The target was a phage associated protein, or possibly one domain of it.

Target sequence: MTLFVKYEDLDERIAEVRYHRVEGTTSTVCTVILHSGFVVVGHSAALNSEAFVAETGHELAYQDALQNLLALEAYRIKENAHDAQQKES

Starting nanobody, numbered sequentially along the chain: EVQLVESGGGLVQPGGSLRLSCAASGRTDGVLQMGWYRQAPGKGRELVAGILVKGGITGYADSVKGRFTISRDNAKNTLYLQMNSLRPEDTAVYYCAFLALVFTGSKPSFYDYWGQGTLVTVSS

This is the structural model for those sequences.
């Protein structure tokens, strides 16, 4: 079940997930690479070095990347529906 | 774990308005999108409206566009559906649903949480 974006379809599109920490910061960058070659990036940061936990950084950055991908998927769905209506008339 | 409780359903005349609420409790830090679904007697559950957590992008079923508005209150962990210009065909049990990313090991997975529903009846 999904709202207007199906999560099953989204997961099947993901080919690779990469992480890297920005040296000297608490920032983690997550790069999600789709089978199409399209790339979506997510980011997380802790308030300070004492709050930083590497695993949490990865999880939050991946969540951010997925939220960005969901927005793009919403765009695609709306544009496809619009195009279908134009073609029908 | 997220628990969802819908409220605000009831009996209303055609052309009337109702506002549904969905109170969320528990851990909501992985929620990616939220939405309202409905199920009329003898029919399948259908999407009504949805909203993305990041950026607040909304989507609506064609049958409710211009009449229904989805919104949320982050401070209260509450999702709303404002239903205006109600019609008899809007009669259904309305369900709140949250889609979340859940980390149970090295690989994250998606999980959906559902409320128990609130009945909306539109009749003269």
């Amino acid at each position: 079940m999904t709202l207007f974006v199906k999560y099953e379809d989204l997961d099947e599109r993901i080919a690779e997930v990469r992480y890297h920490r920005v040296e000297g910061t608490t920032s983690t960058v997550c790069t999600v690479i789709l089978h199409s070659g399209f790339v979506v990036v997510g980011h997380s940061a802790a308030l300070n070095s004492e709050a930083f936990v590497a695993e949490t950084g990865h999880e939050l950055a991946y969540q951010d990347a997925l939220q960005n991908l969901l927005a793009l998927e919403a765009y695609r769905i709306k544009e496809n529906a619009h195009d279908a209506q134009q073609k029908e008339s | 774990e997220v628990q969802l409780v819908e409220s605000g359903g009831g009996l209303v005349q055609p052309g009337g308005s109702l506002r549904l609420s969905c109170a969320a409790s528990g851990r909501t830090d992985g929620v990616l999108q939220m939405g309202w679904y409905r199920q009329a007697p003898g029919k399948g559950r259908e999407l009504v409206a949805g909203i993305l957590v990041k950026g607040g992008i909304t989507g609506y079923a064609d049958s409710v566009k211009g009449r229904f508005t989805i919104s949320r209150d982050n401070a209260k962990n509450t999702l709303y559906l404002q239903m205006n210009s109600l019609r008899p065909e809007d009669t259904a049990v309305y369900y709140c649903a949250f889609l979340a990313l859940v980390f149970t090991g090295s690989k994250p997975s998606f999980y959906d949480y559902w409320g128990q529903g609130t009945l909306v009846t539109v009749s003269s």

All structures and outcomes here were computational predictions, untested by experiment.

With p.Leu52Met + p.Thr58Pro + p.Phe103Pro in place, the target was predicted to be engaged far worse than by the starting design, the first incumbent. Leu52 had rested against target Phe4, Leu70 and Ala71, Thr58 had made a backbone hydrogen bond to target Lys78, and Phe103 had covered target Glu59 and Tyr62. Proline restricts the backbone and lacks an amide hydrogen, but without a reliable pose no single cause emerged.

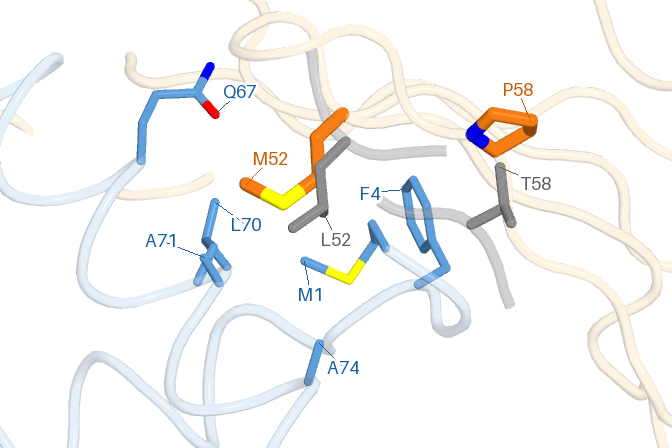
Replacements p.Leu52Met + p.Thr58Pro near target Phe4, Leu70 and Ala71, with old side chains gray, new ones orange and target residues blue. These views use one predicted model apiece and draw its polar contacts as dashes; the description keeps to bonds found in a majority of the models.

The p.Gln33Trp + p.Phe110Leu variant's predicted affinity sank far below the incumbent's. Gln33 had hydrogen-bonded to the backbone of target Val5, and Phe110 had lain against target Tyr7 and Leu66. The variant could not be placed confidently; bulky tryptophan may have been a poor substitute for the glutamine amide.

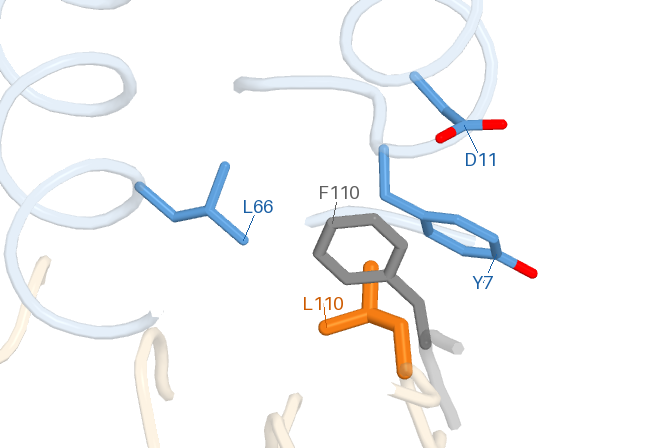
Replacement p.Phe110Leu, overlaid on the earlier pose, with target Tyr7, Asp11 and Leu66.

The binder bearing p.Gly30Ser + p.Val31Ile + p.Asp112Asn performed about like the incumbent in the predictions, and was not kept. Binder positions 30 and 31, in CDR1, only grazed target Gln63 before and after, while Asn112 gave up the aspartate's faint contact with target Tyr7.

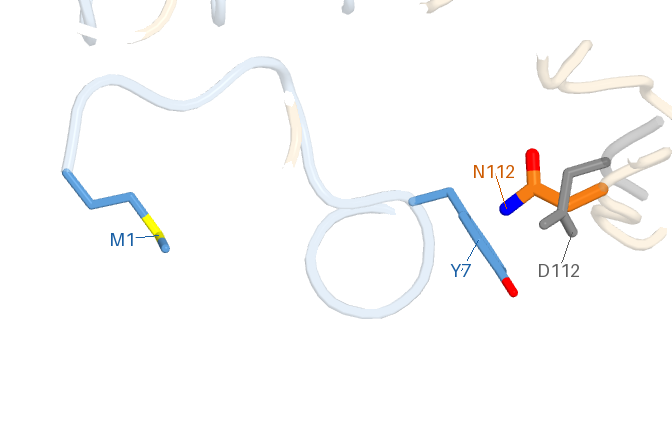
Replacement p.Asp112Asn with target Met1 and Tyr7.

On its own, p.Ser109Arg left predicted binding essentially unchanged and was set aside. Neither side chain at this CDR3 position held a steady target contact, although neighbouring Phe110 gained one with target Asp11.

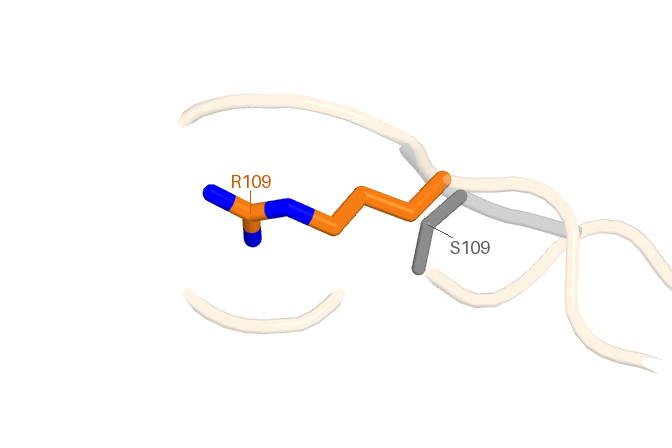
Replacement p.Ser109Arg, with no target residue close enough to draw.

In modelled binding, the p.Asp29Glu + p.Gly50Tyr + p.Ile51Leu variant was impaired. Asp29 had formed a backbone hydrogen bond to target Gln63, while Gly50 and Ile51 in CDR2 had skimmed target Phe4. No dependable pose resulted, so crowding by the tyrosine was only a guess.

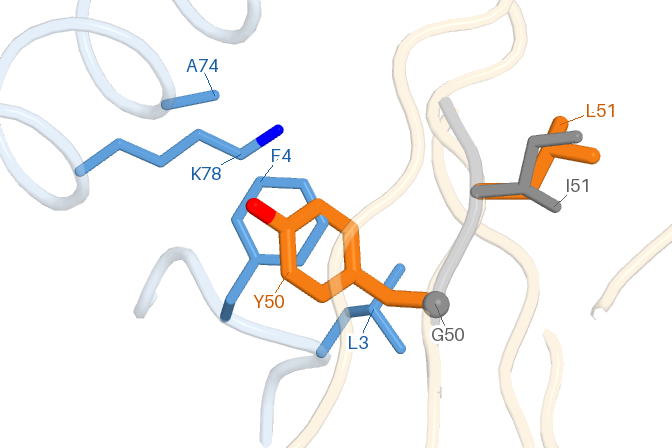
Replacements p.Gly50Tyr + p.Ile51Leu, overlaid on the earlier pose, with target Leu3 and Phe4.

With p.Gly50Trp + p.Leu52Met + p.Leu101Thr, predicted engagement was far poorer than the incumbent's, and the pose was uncertain. Tryptophan added bulk beside target Leu3 and Phe4, methionine replaced a well-seated leucine, and threonine put a hydroxyl where Leu101 had met target Tyr62, Gln63 and Leu66. Any of these could have hurt.

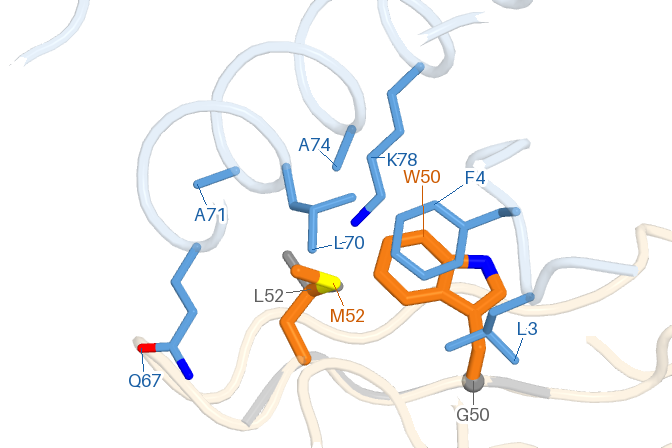
Replacements p.Gly50Trp + p.Leu52Met, overlaid on the earlier pose, with target Leu3, Phe4 and Leu70.

The p.Gly30Tyr + p.Ser109Arg variant's computed affinity rose above the incumbent's, and it took over. Where glycine had offered almost nothing, Tyr30 hydrogen-bonded to target Glu59 and lay against it and Leu60. Binder Val31 and Asp112 also gained hydrogen bonds, to target Gln67 and Tyr7 respectively. Arg109 still lacked a steady partner and had been neutral alone, so the tyrosine probably supplied the gain.

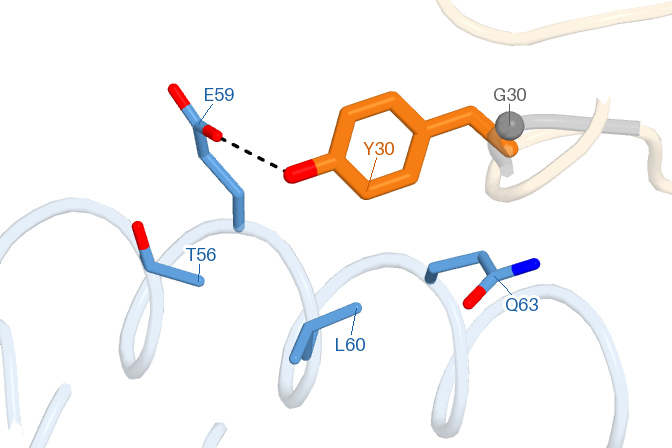
Replacement p.Gly30Tyr with target Glu59, Leu60 and Gln63.

The binder bearing p.Leu52Ile + p.Leu101Tyr was predicted to underperform the incumbent badly. Ile52 kept target Leu70 but traded Ala71 for Phe4 and Ala74, and Tyr101 met the same residues as the leucine. In CDR1, however, Tyr30, Val31 and Leu32 all lost contacts, suggesting that the new shapes had unsettled that loop.

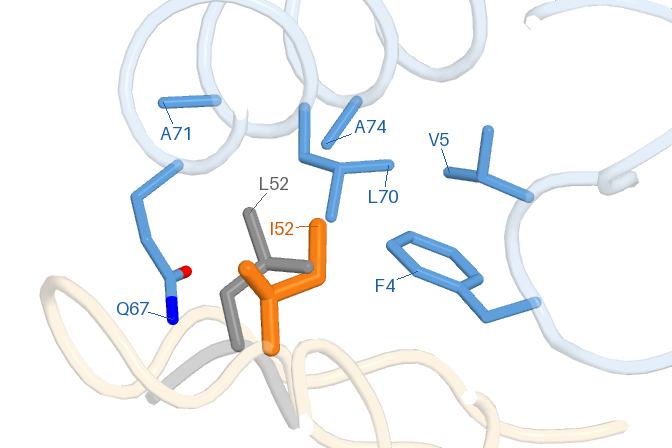
Replacement p.Leu52Ile with target Phe4, Leu70, Ala71 and Ala74.

Next, p.Phe110Thr strengthened predicted binding and was carried forward. The phenylalanine had sat against target Tyr7, Leu10 and Leu66; threonine instead engaged target Asp11, hydrogen-bonding through both backbone and side chain. A hydroxyl suits a carboxylate, and this pairing apparently outweighed the lost hydrophobic contact and a few losses elsewhere.

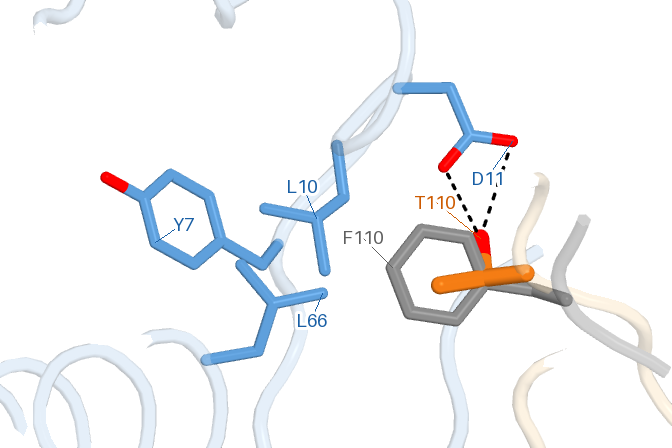
Replacement p.Phe110Thr with target Tyr7, Leu10, Asp11 and Leu66.

As for binding, the p.Val31Gln + p.Leu32Gln + p.Phe103Arg variant was predicted to be severely impaired, with no trustworthy pose. Val31 had bonded through its backbone to target Gln63, Leu32 had nestled against target Leu66, Gln67 and Leu70, and Phe103 against target Glu59 and Tyr62. Making all three polar plausibly removed too much hydrophobic surface.

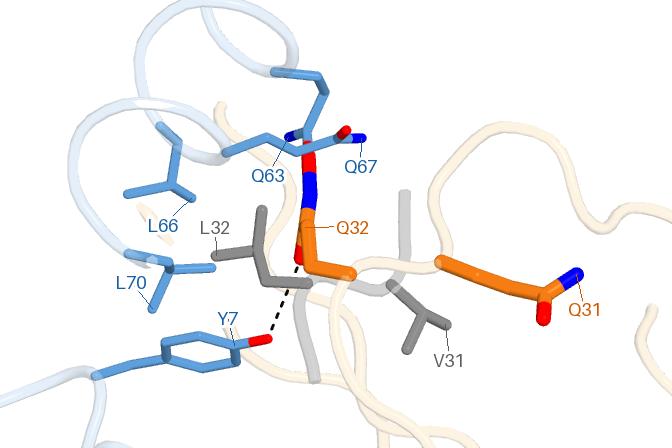
Replacements p.Val31Gln + p.Leu32Gln with target Gln63, Leu66, Gln67 and Leu70.

With p.Lys54Tyr alone, the target was predicted to be held far less well than by the incumbent. Tyrosine preserved this CDR2 position's contact with target Gln67 but lost the salt bridge to Asp64 and the hydrogen bond to Asn68. The site evidently favored a long, positively charged side chain.

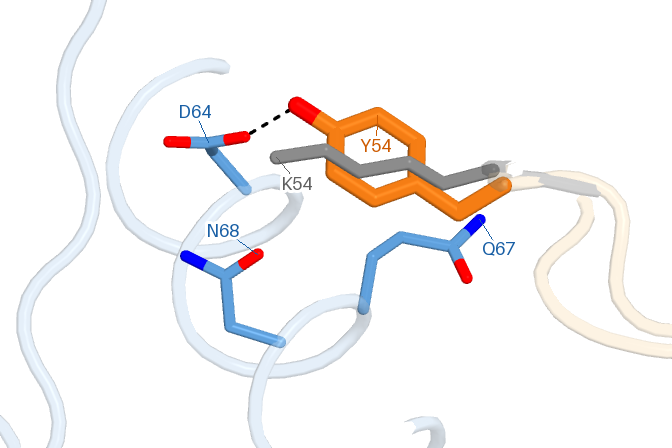
Replacement p.Lys54Tyr with target Asp64, Gln67 and Asn68.

The p.Val31Thr + p.Leu99Ala + p.Leu101Ile variant's expected affinity exceeded the incumbent's, and all three replacements were kept. Thr31 and Ile101 retained their predecessors' contacts, while the smaller Ala99 touched target Met1 as well as Leu3. Binder Gln33 also reached target Met1, and binder Asp112 hydrogen-bonded to target Thr2. Trimming position 99 may have made room for the target's N-terminus, though it was never tested alone.

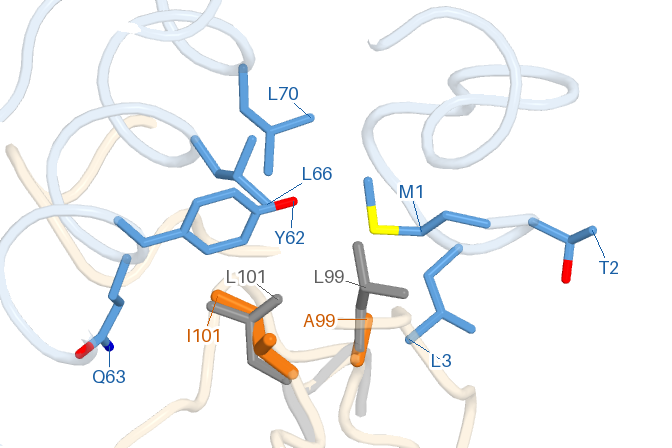
Replacements p.Leu99Ala + p.Leu101Ile with target Met1, Leu3, Tyr62 and Leu66.

The binder bearing p.Lys54Asn + p.Arg109His fell far short of the incumbent in the predictions. Like tyrosine, Asn54 kept target Gln67 but lost Asp64 and Asn68. Arg109 had by then formed a salt bridge with target Glu12, whereas histidine merely brushed target Asp11. Losing either charge could have contributed.

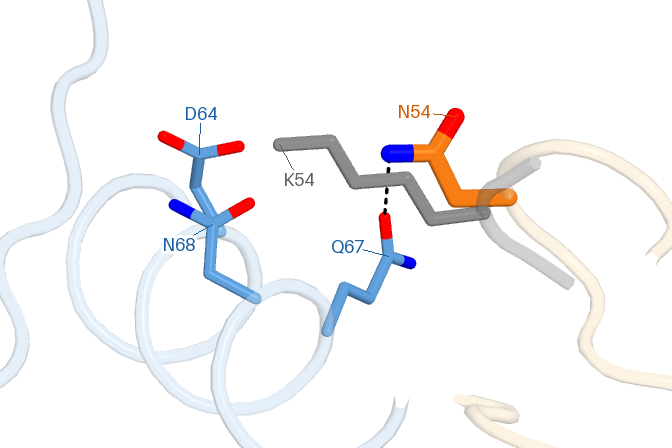
Replacement p.Lys54Asn with target Asp64, Gln67 and Asn68.

Together, p.Leu32Gly + p.Asp112Tyr greatly weakened modelled binding. Glycine gave up the leucine's seat among target Leu66, Gln67 and Leu70, and Tyr112 exchanged hydrogen bonding with target Thr2 for contact with Lys6. The pose shifted, and binder Asp29 and Tyr30 lost their hydrogen bonds too.

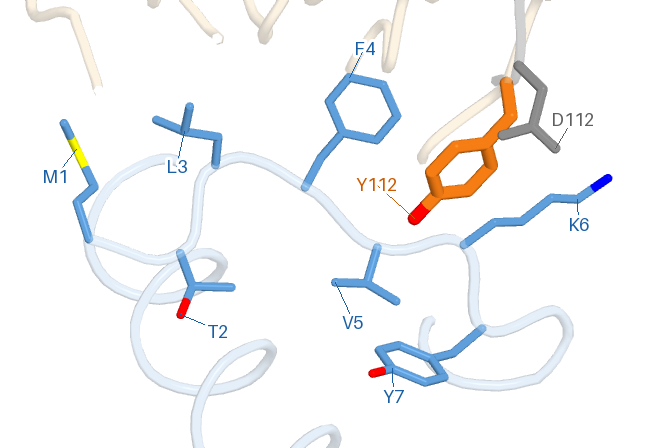
Replacement p.Asp112Tyr with target Met1 through Tyr7.

Predicted binding of the p.Leu32Arg + p.Ile101Val variant was heavily impaired, and its placement was unreliable. Arginine brought charge to the largely hydrophobic patch at target Leu66 and Leu70, while valine shortened the side chain facing target Tyr62, Gln63 and Leu66. Their effects could not be separated.

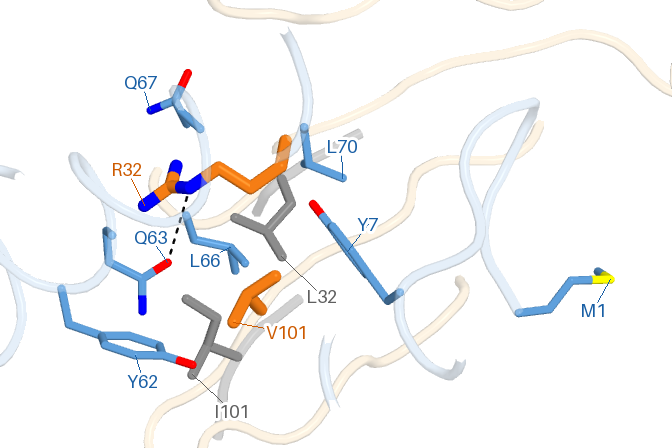
Replacements p.Leu32Arg + p.Ile101Val with target Tyr62, Leu66 and Leu70.

With p.Ile57Thr + p.Thr110Val, computed engagement was far weaker than the incumbent's. Binder position 57 made only glancing contacts either way. Val110 kept the backbone hydrogen bond to target Asp11 and touched Tyr7 but, lacking a hydroxyl, lost the side-chain bond. That may have mattered, though binder Gln33 and Tyr37 also lost contacts with the target's N-terminal segment.

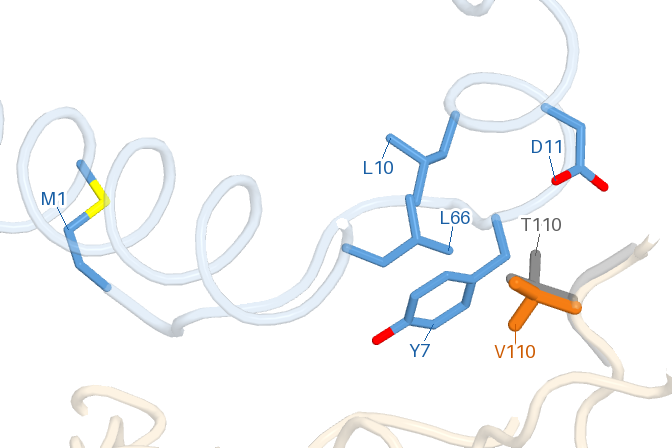
Replacement p.Thr110Val with target Tyr7, Asp11 and Leu66.

The p.Lys107Pro variant's predicted affinity dropped below the incumbent's. Lysine had only skimmed target Asp11, and proline made no lasting contact, which hardly explained the drop. Proline may have reshaped CDR3; farther away, binder Tyr37 lost its hydrogen bond to the backbone of target Phe4.

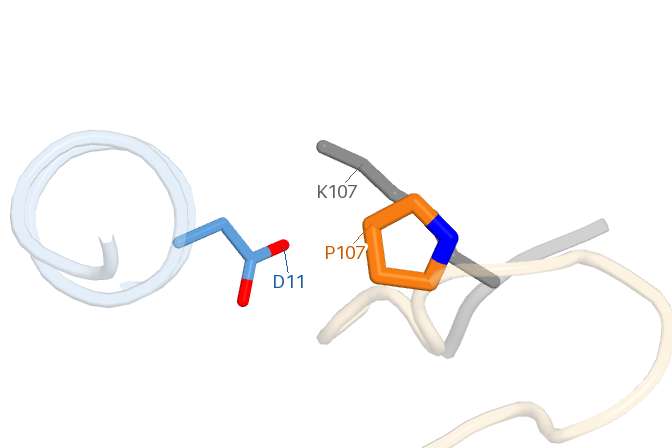
Replacement p.Lys107Pro with target Asp11.

The best design carried p.Gly30Tyr + p.Val31Thr + p.Leu99Ala + p.Leu101Ile + p.Ser109Arg + p.Phe110Thr. It had a confidently modelled interface and was predicted to bind far better than the starting nanobody.

Final sequence: EVQLVESGGGLVQPGGSLRLSCAASGRTDYTLQMGWYRQAPGKGRELVAGILVKGGITGYADSVKGRFTISRDNAKNTLYLQMNSLRPEDTAVYYCAFAAIVFTGSKPRTYDYWGQGTLVTVSS

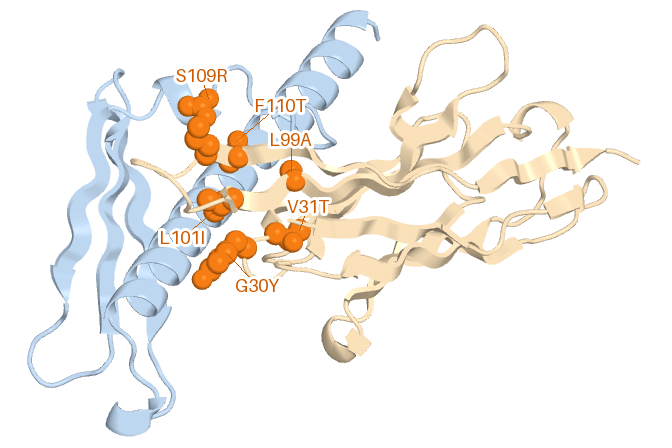
The final complex, with the target pale blue, the binder pale orange and side chains differing from the start as orange spheres.

The predictions favored a binder that gripped both the target's N-terminal segment and its helical face from Glu59 to Leu70. On the helix, the preferred arrangement was aliphatic Leu32, Leu52 and Ile101 around target Leu66 and Leu70, aromatic Phe103 by target Tyr62, and Tyr30 reaching target Glu59. Along the N-terminal segment, binder Gln33, Tyr37 and Asp112 supplied hydrogen bonds, with small Ala99 beside target Met1 and Leu3.

Acidic target residues favored complementary partners: binder Lys54 for Asp64, the hydroxyl of binder Thr110 for Asp11 and, less certainly, binder Arg109 for Glu12. The clearest things to avoid were removing the lysine at binder position 54 and putting proline at 107. Bulk at 50, departures from leucine at 32 or 52, and proline at 58 or 103 also accompanied poorer predictions, but only in combination with other replacements.